The starting design is a nanobody that sits against a mostly helical face of its target, a YhbY family RNA-binding protein from Amygdalobacter.

Target sequence: MTSKQRAFLIKLSHTLQANCQIGKAGLVEGNLQQLDAMLDKTELVKANVLPTFDTDLRDLANEIAKDIKAEVVIVIGRKIVFYRHSKELAKKGKALVLPR

Starting design: EVKLVESGGGLVQPGGSLRLSCAASGSDFAKFKMGWYRQTPGKQRDLVADIGLLGVTDYGDSVKGRFTISRDNTKNTVYLQMNSLKPEDTAVYYCYGRELGGPPYWGQGTQVTVSS

The two are predicted to dock like this:
């Protein structure tokens, strides 16, 4: 992902609601399945990391991204923005068009 | 906390196959990312394969297409199917597991030796 593409996604993320919660008690298959499904539907997801995670959020973001084949757009405070191209949206002509 | 026990190592000829198993004891197996590393004397542990909570796999470049990782959450077990083995695959193979954001747990290792 280029710096221009990252900046574009960061700008889009400013208007996103954090519709996914990441907590230690709930950071299991179910939470990752929810995040995976949301990425297929929207390509860009903002998640809140609950205070129960006492770890480096950048490292956590990278671990999650690997598990769901996504890219980390930005980590701000306790929020993580993920991006993943959706083949399903692309087939419908609704995938995000990233700048070049 | 989880305890990991590897099995299935041994001596095999080049071109042969082995299946490693790693049994986990603990109620939280489904919360763990599981995987395999290997180590030869005098070198650091190298990633062989890992498998995430959603079944997404990752492989070291030298084993892609030859090794397959899988997991069975009902048996608390992760497997490594090793095909087309080469002498350079000779190593101690370690099972590992970790919760996201948590520390890794390691097994004691199982020796795999590929020699004619």
């Amino acid at each position: 992902m280029t710096s221009k593409q990252r900046a574009f996604l960061i700008k889009l993320s400013h208007t996103l609601q954090a519709n996914c919660q990441i907590g230690k008690a709930g950071l299991v298959e179910g939470n990752l399945q929810q995040l995976d499904a949301m990425l297929d539907k929207t390509e860009l997801v903002k998640a809140n990391v609950l205070p129960t995670f006492d770890t480096d959020l950048r490292d956590l973001a990278n671990e999650i991204a690997k598990d769901i084949k996504a890219e980390v757009v930005i980590v701000i405070g306790r929020k993580i923005v993920f991006y993943r191209h959706s083949k399903e949206l692309a087939k419908k002509g609704k995938a995000l068009v990233l700048p070049r | 906390e989880v305890k990991l026990v590897e099995s299935g190592g041994g001596l095999v000829q080049p071109g042969g196959s082995l299946r490693l198993s790693c049994a986990a004891s603990g109620s939280d197996f489904a919360k763990f990312k599981m995987g395999w590393y290997r180590q030869t004397p005098g070198k650091q542990r190298d990633l062989v394969a890992d498998i995430g909570l959603l079944g997404v796999t990752d492989y070291g470049d030298s084993v892609k297409g030859r090794f397959t990782i899988s997991r069975d959450n009902t048996k608390n077990t992760v497997y490594l199917q090793m095909n087309s083995l080469k002498p350079e695959d000779t190593a101690v193979y370690y099972c590992y597991g970790r919760e996201l954001g948590g520390p890794p747990y390691w097994g004691q290792g199982t020796q795999v030796t590929v020699s004619s």

Numbering is sequential along each chain and follows no antibody scheme. The binder's K31 (CDR1), L53 and L54 (CDR2), and L100 (CDR3) lie around the target's hydrophobic L27, V28 and L32. Nearby, binder K33 forms a salt bridge with target D67, binder D50 and D58 with target K66, and binder R98 with target E63.

All structures and outcomes here are computed, and none has been confirmed by experiment. Each round alters the running best, and a substitution is carried forward only if it scores above that design.

## Round 1: K33R

Binder K33 pairs with target D67, close to the positive K66. What does arginine do here?

Prediction: K33R is predicted to boost binding and joins the running best. Arginine keeps the salt bridge, leans on target K66 despite their like charges, and hydrogen-bonds to the E63 backbone. Its extra hydrogen-bond donors probably help.

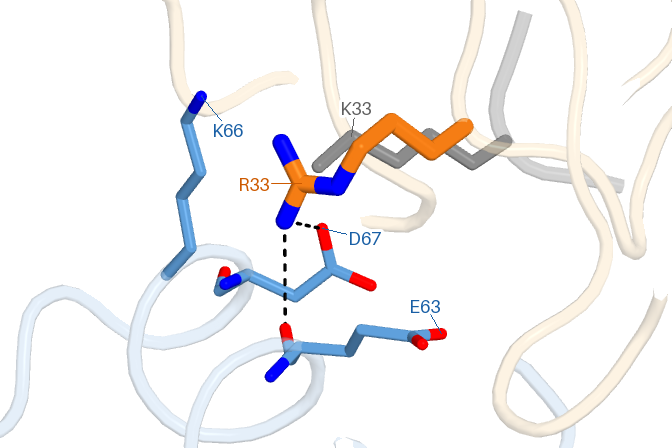
K33R beside target E63, K66 and D67, with the old side chain gray, the new one orange and target residues blue. Throughout, dashed lines are the polar contacts of just the one model drawn; a bond that most other predictions lack is treated as absent in the text.

## Round 2: L54I

Binder L54 rests against target E29, L32 and Q33. How does its isomer, isoleucine, compare?

Prediction: L54I scores below the running best. Only the E29 contact survives, suggesting that branching nearer the backbone costs reach along the target helix.

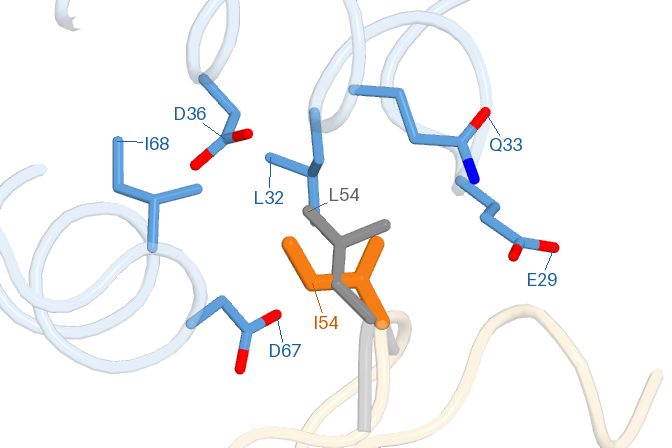
L54I with target E29, L32 and Q33.

## Round 3: L53F

Binder L53 touches target V28 and L32. What follows from substituting phenylalanine?

Prediction: L53F is predicted to diminish binding. The ring touches only target L32, although binder R98 gains a salt bridge to target D59. A broad, rigid ring may fit this spot less well than an aliphatic chain.

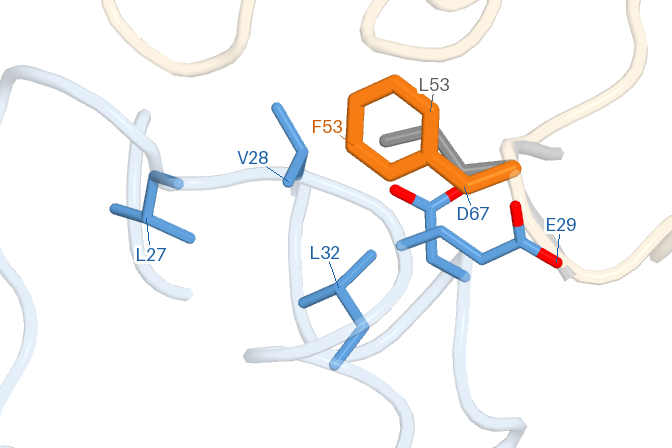
L53F with target V28 and L32.

## Round 4: G52H

Binder G52, in CDR2, just grazes target D67. What happens with histidine?

Prediction: G52H scores far below the running best. The binder cannot be placed reliably, so no contacts explain the drop. Crowding is plausible, since glycine fits where side chains cannot.

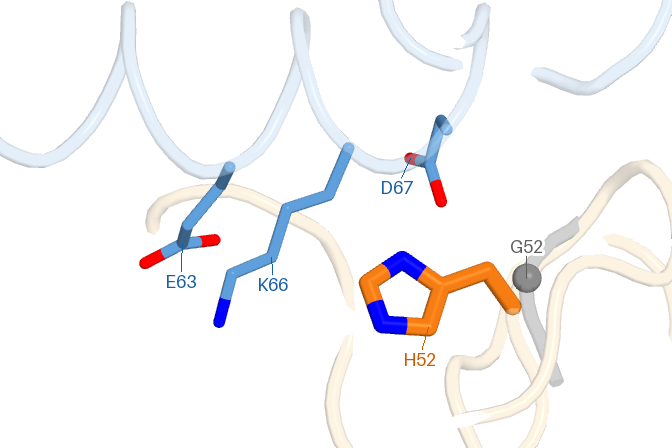
G52H near target E63, K66 and D67.

## Round 5: R33Q

Binder R33 engages target D67, K66 and the E63 backbone. How does glutamine fare?

Prediction: This substitution is predicted to diminish binding. Glutamine makes only a hydrogen bond to target D67, so arginine's charge and length both seem useful.

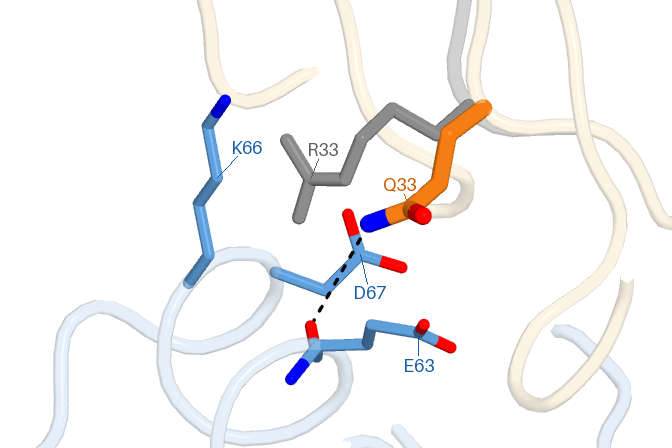
R33Q with target E63, K66 and D67.

## Round 6: L100K

Binder L100 lies against target L27, L32 and E63. What is the effect of lysine?

Prediction: L100K is predicted to diminish binding sharply. No dependable arrangement of the complex emerges. Burying a charge among hydrophobic residues is probably costly, even with target E63 nearby.

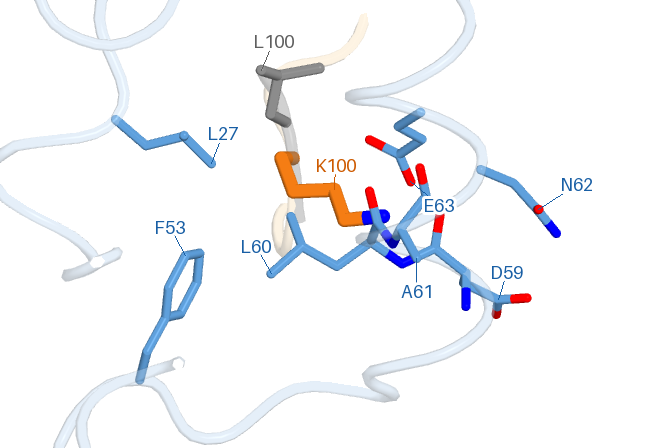
L100K laid onto the earlier design's pose, near target L27, F53, L60 and E63.

## Round 7: L53I

Binder L53 still meets target V28 and L32. What changes with isoleucine?

Prediction: L53I scores about level with the running best, so leucine stays. Isoleucine keeps target L32 and trades V28 for E29, while the contacts of binder K31 and L100 shift. An aliphatic chain of similar size appears acceptable.

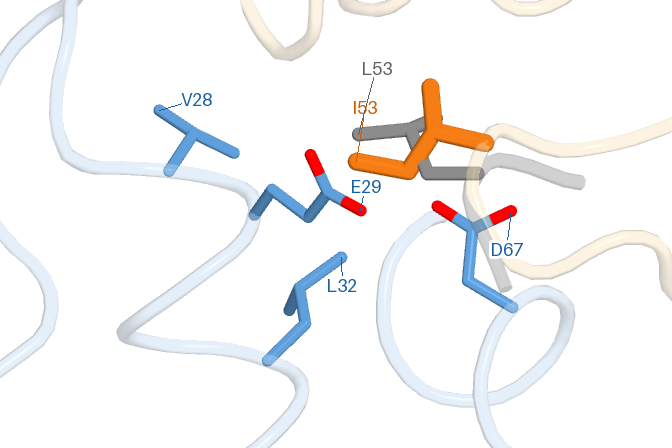
L53I with target V28, E29 and L32.

## Round 8: G101T

The backbone of binder G101, in CDR3, hydrogen-bonds to target T55 and E63. What does threonine bring?

Prediction: The variant scores below the running best. Threonine touches target L60, but the backbone bonds disappear and binder L100 leaves target L32. The new contact apparently does not repay those losses.

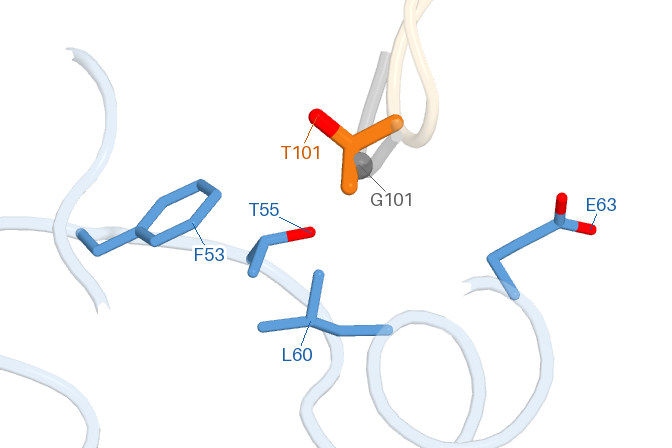
G101T with target T55, L60 and E63.

## Round 9: L100T

Binder L100 contacts target L27, L32 and E63. How does the smaller threonine perform?

Prediction: L100T is predicted to diminish binding. Threonine meets target L27 and L60 but loses L32 and E63. A short, partly polar side chain likely underfills this hydrophobic site.

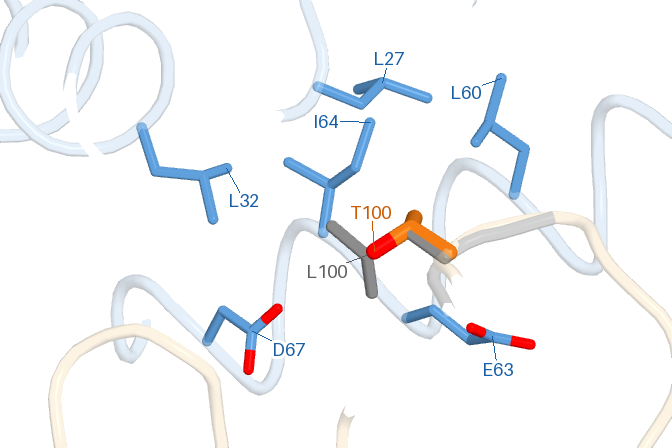
L100T with target L27, L32, L60 and E63.

## Round 10: D50G

Binder D50 forms a salt bridge with target K66. What if it becomes glycine?

Prediction: D50G scores below the running best. The bridge vanishes, binder R33 loses its bond to the target E63 backbone, and binder D58 lies less snugly against target K66. The aspartate may organize this polar cluster.

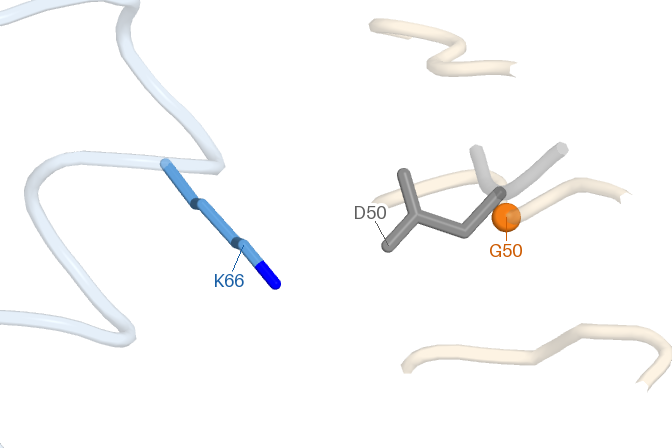
D50G with target K66.

## Round 11: G52L

Binder G52 makes only glancing contact with target D67. What does leucine do there?

Prediction: It is predicted to diminish binding. Leucine reaches target K66 and D67, but binder R33 parts from target K66, and binder K31 from target V28. As with histidine, added bulk may disturb the surrounding fit.

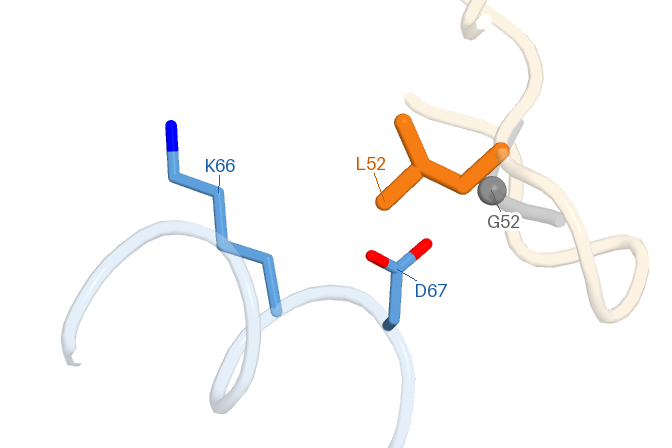
G52L with target K66 and D67.

## Round 12: R33Y

Binder R33 bridges to target D67 and contacts K66 and the E63 backbone. How does tyrosine compare?

Prediction: R33Y scores far below the running best, and the binder's placement becomes uncertain. Taken with glutamine, this suggests that the site prefers a flexible, positive side chain.

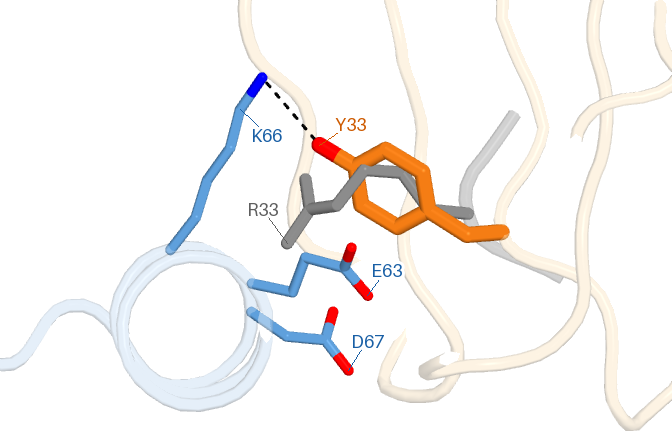
R33Y near target E63, K66 and D67.

## Round 13: V56D

Binder V56, in CDR2, sits against target D67 and K69. What results from aspartate?

Prediction: V56D is predicted to diminish binding greatly. There is no trustworthy pose to inspect, but repulsion from target D67 could outweigh any attraction to K69.

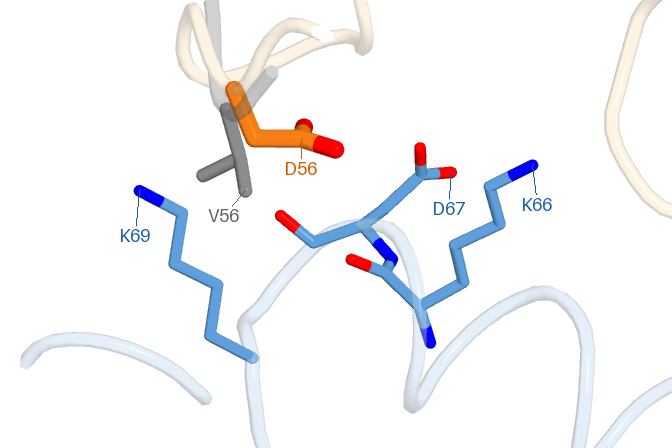
V56D near target K66, D67 and K69.

## Round 14: V56Y

With binder V56 still touching target D67 and K69, what does tyrosine do in its place?

Prediction: V56Y scores above the running best and is carried forward. Tyrosine hydrogen-bonds to target D36 and lies along D36, I68 and K69. The backbone of binder T57 now bonds to target K69, and binder D58 moves its salt bridge there from target K66. Binder R33 loses its bond to target E63, but the wider footprint seems to outweigh that.

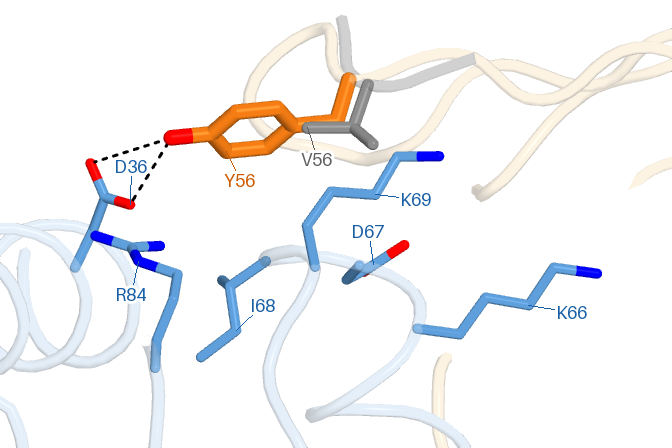
V56Y with target D36, I68 and K69.

## Round 15: G101V

Binder G101 now bonds through its backbone to target E63 alone. How does valine fare?

Prediction: Predicted binding is essentially unchanged, and glycine stays. Valine exchanges that bond for contact with target L60, while binder L100 gains target L32 and D67. Those gains may offset the loss. Threonine instead cost the L32 contact, though in an earlier design.

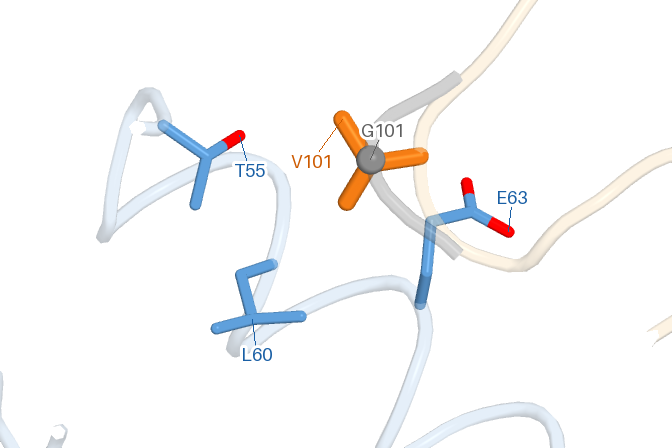
G101V with target T55, L60 and E63.

## Round 16: K31Q

Binder K31 leans on target V28. What is the effect of glutamine?

Prediction: K31Q is predicted to boost binding and enters the running best. Glutamine touches target G26 and hydrogen-bonds to the backbone of V28 and E29. Binder L100 also shifts from target L27 to V28 and F53. An amide, able to donate and accept hydrogen bonds, probably suits this stretch of backbone.

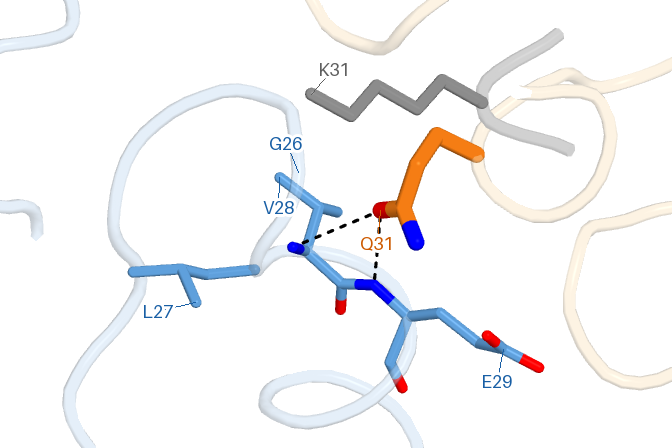
K31Q with target G26, V28 and E29.

## Round 17: L100R

Binder L100 now nestles among target V28, F53, L60, E63 and I64. What happens with arginine?

Prediction: L100R scores far below the running best. Arginine touches target L27 and E63 and bridges to D67, but abandons most of the hydrophobic contacts. Binder Q31 also loses its bond to target V28. As with lysine, charge seems a poor replacement for nonpolar surface.

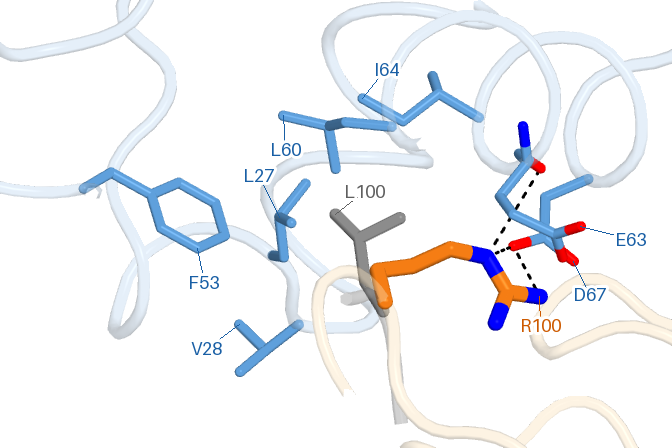
L100R with target L27, E63 and D67.

## Round 18: L100P

Binder L100 retains those neighbors, including target F53, L60 and I64. What does proline do?

Prediction: The substitution is predicted to diminish binding severely. Proline reaches only target L27, and binder Q31 loses its bonds to the target backbone. The compact ring likely leaves the site unfilled and may distort CDR3.

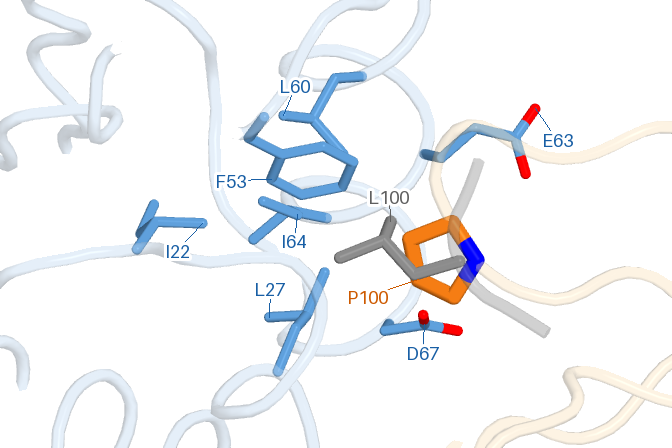
L100P with target L27, F53, L60 and I64.

## Round 19: L100F

Binder L100 touches target V28, F53, L60, E63 and I64. How does phenylalanine compare?

Prediction: L100F scores above the running best and is kept. The ring spans target L27, L32, L60, E63, I64 and D67, and the backbone of binder L53 gains a hydrogen bond to target D67. A larger nonpolar side chain probably fills the site more completely.

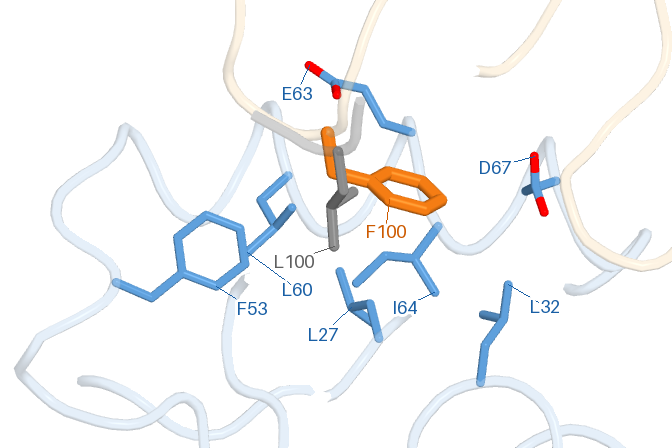
L100F with target L27, L32, L60 and I64.

## What this target wants

The overall best design combines K31Q, K33R, V56Y and L100F. It scores far above the start, with a confidently predicted interface.

Final design: EVKLVESGGGLVQPGGSLRLSCAASGSDFAQFRMGWYRQTPGKQRDLVADIGLLGYTDYGDSVKGRFTISRDNTKNTVYLQMNSLKPEDTAVYYCYGREFGGPPYWGQGTQVTVSS

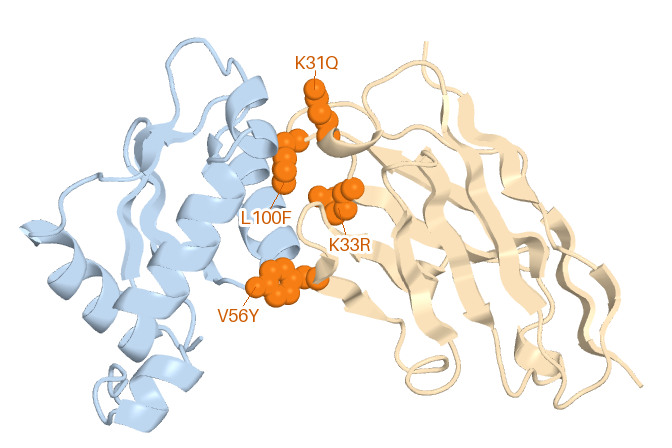
The final complex, with the target pale blue, the binder pale orange and side chains that differ from the start as orange spheres.

The predictions favor a large hydrophobic residue at binder position 100, facing target L27, L32, L60 and I64. Beside it, they favor leucine at binder position 54 and leucine or isoleucine at 53. Tyrosine at binder position 56 extends the interface to target D36 and I68.

Among the binder's polar positions, they favor aspartate at 50 for target K66, glutamine at 31 and arginine at 33. The reasons for the last two are less certain, because the final model no longer shows the Q31 hydrogen bonds or the R33 salt bridge. Binder D58 and R98 pair with target K69 and E63, respectively, but neither is tested by substitution.

Glycine is preferred at binder position 52, and at 101 valine only matches it. The predictions argue against giving the binder a positive charge, proline or threonine at 100, aspartate at 56, bulk at 52, phenylalanine at 53, isoleucine at 54, threonine at 101 or a neutral residue at 33.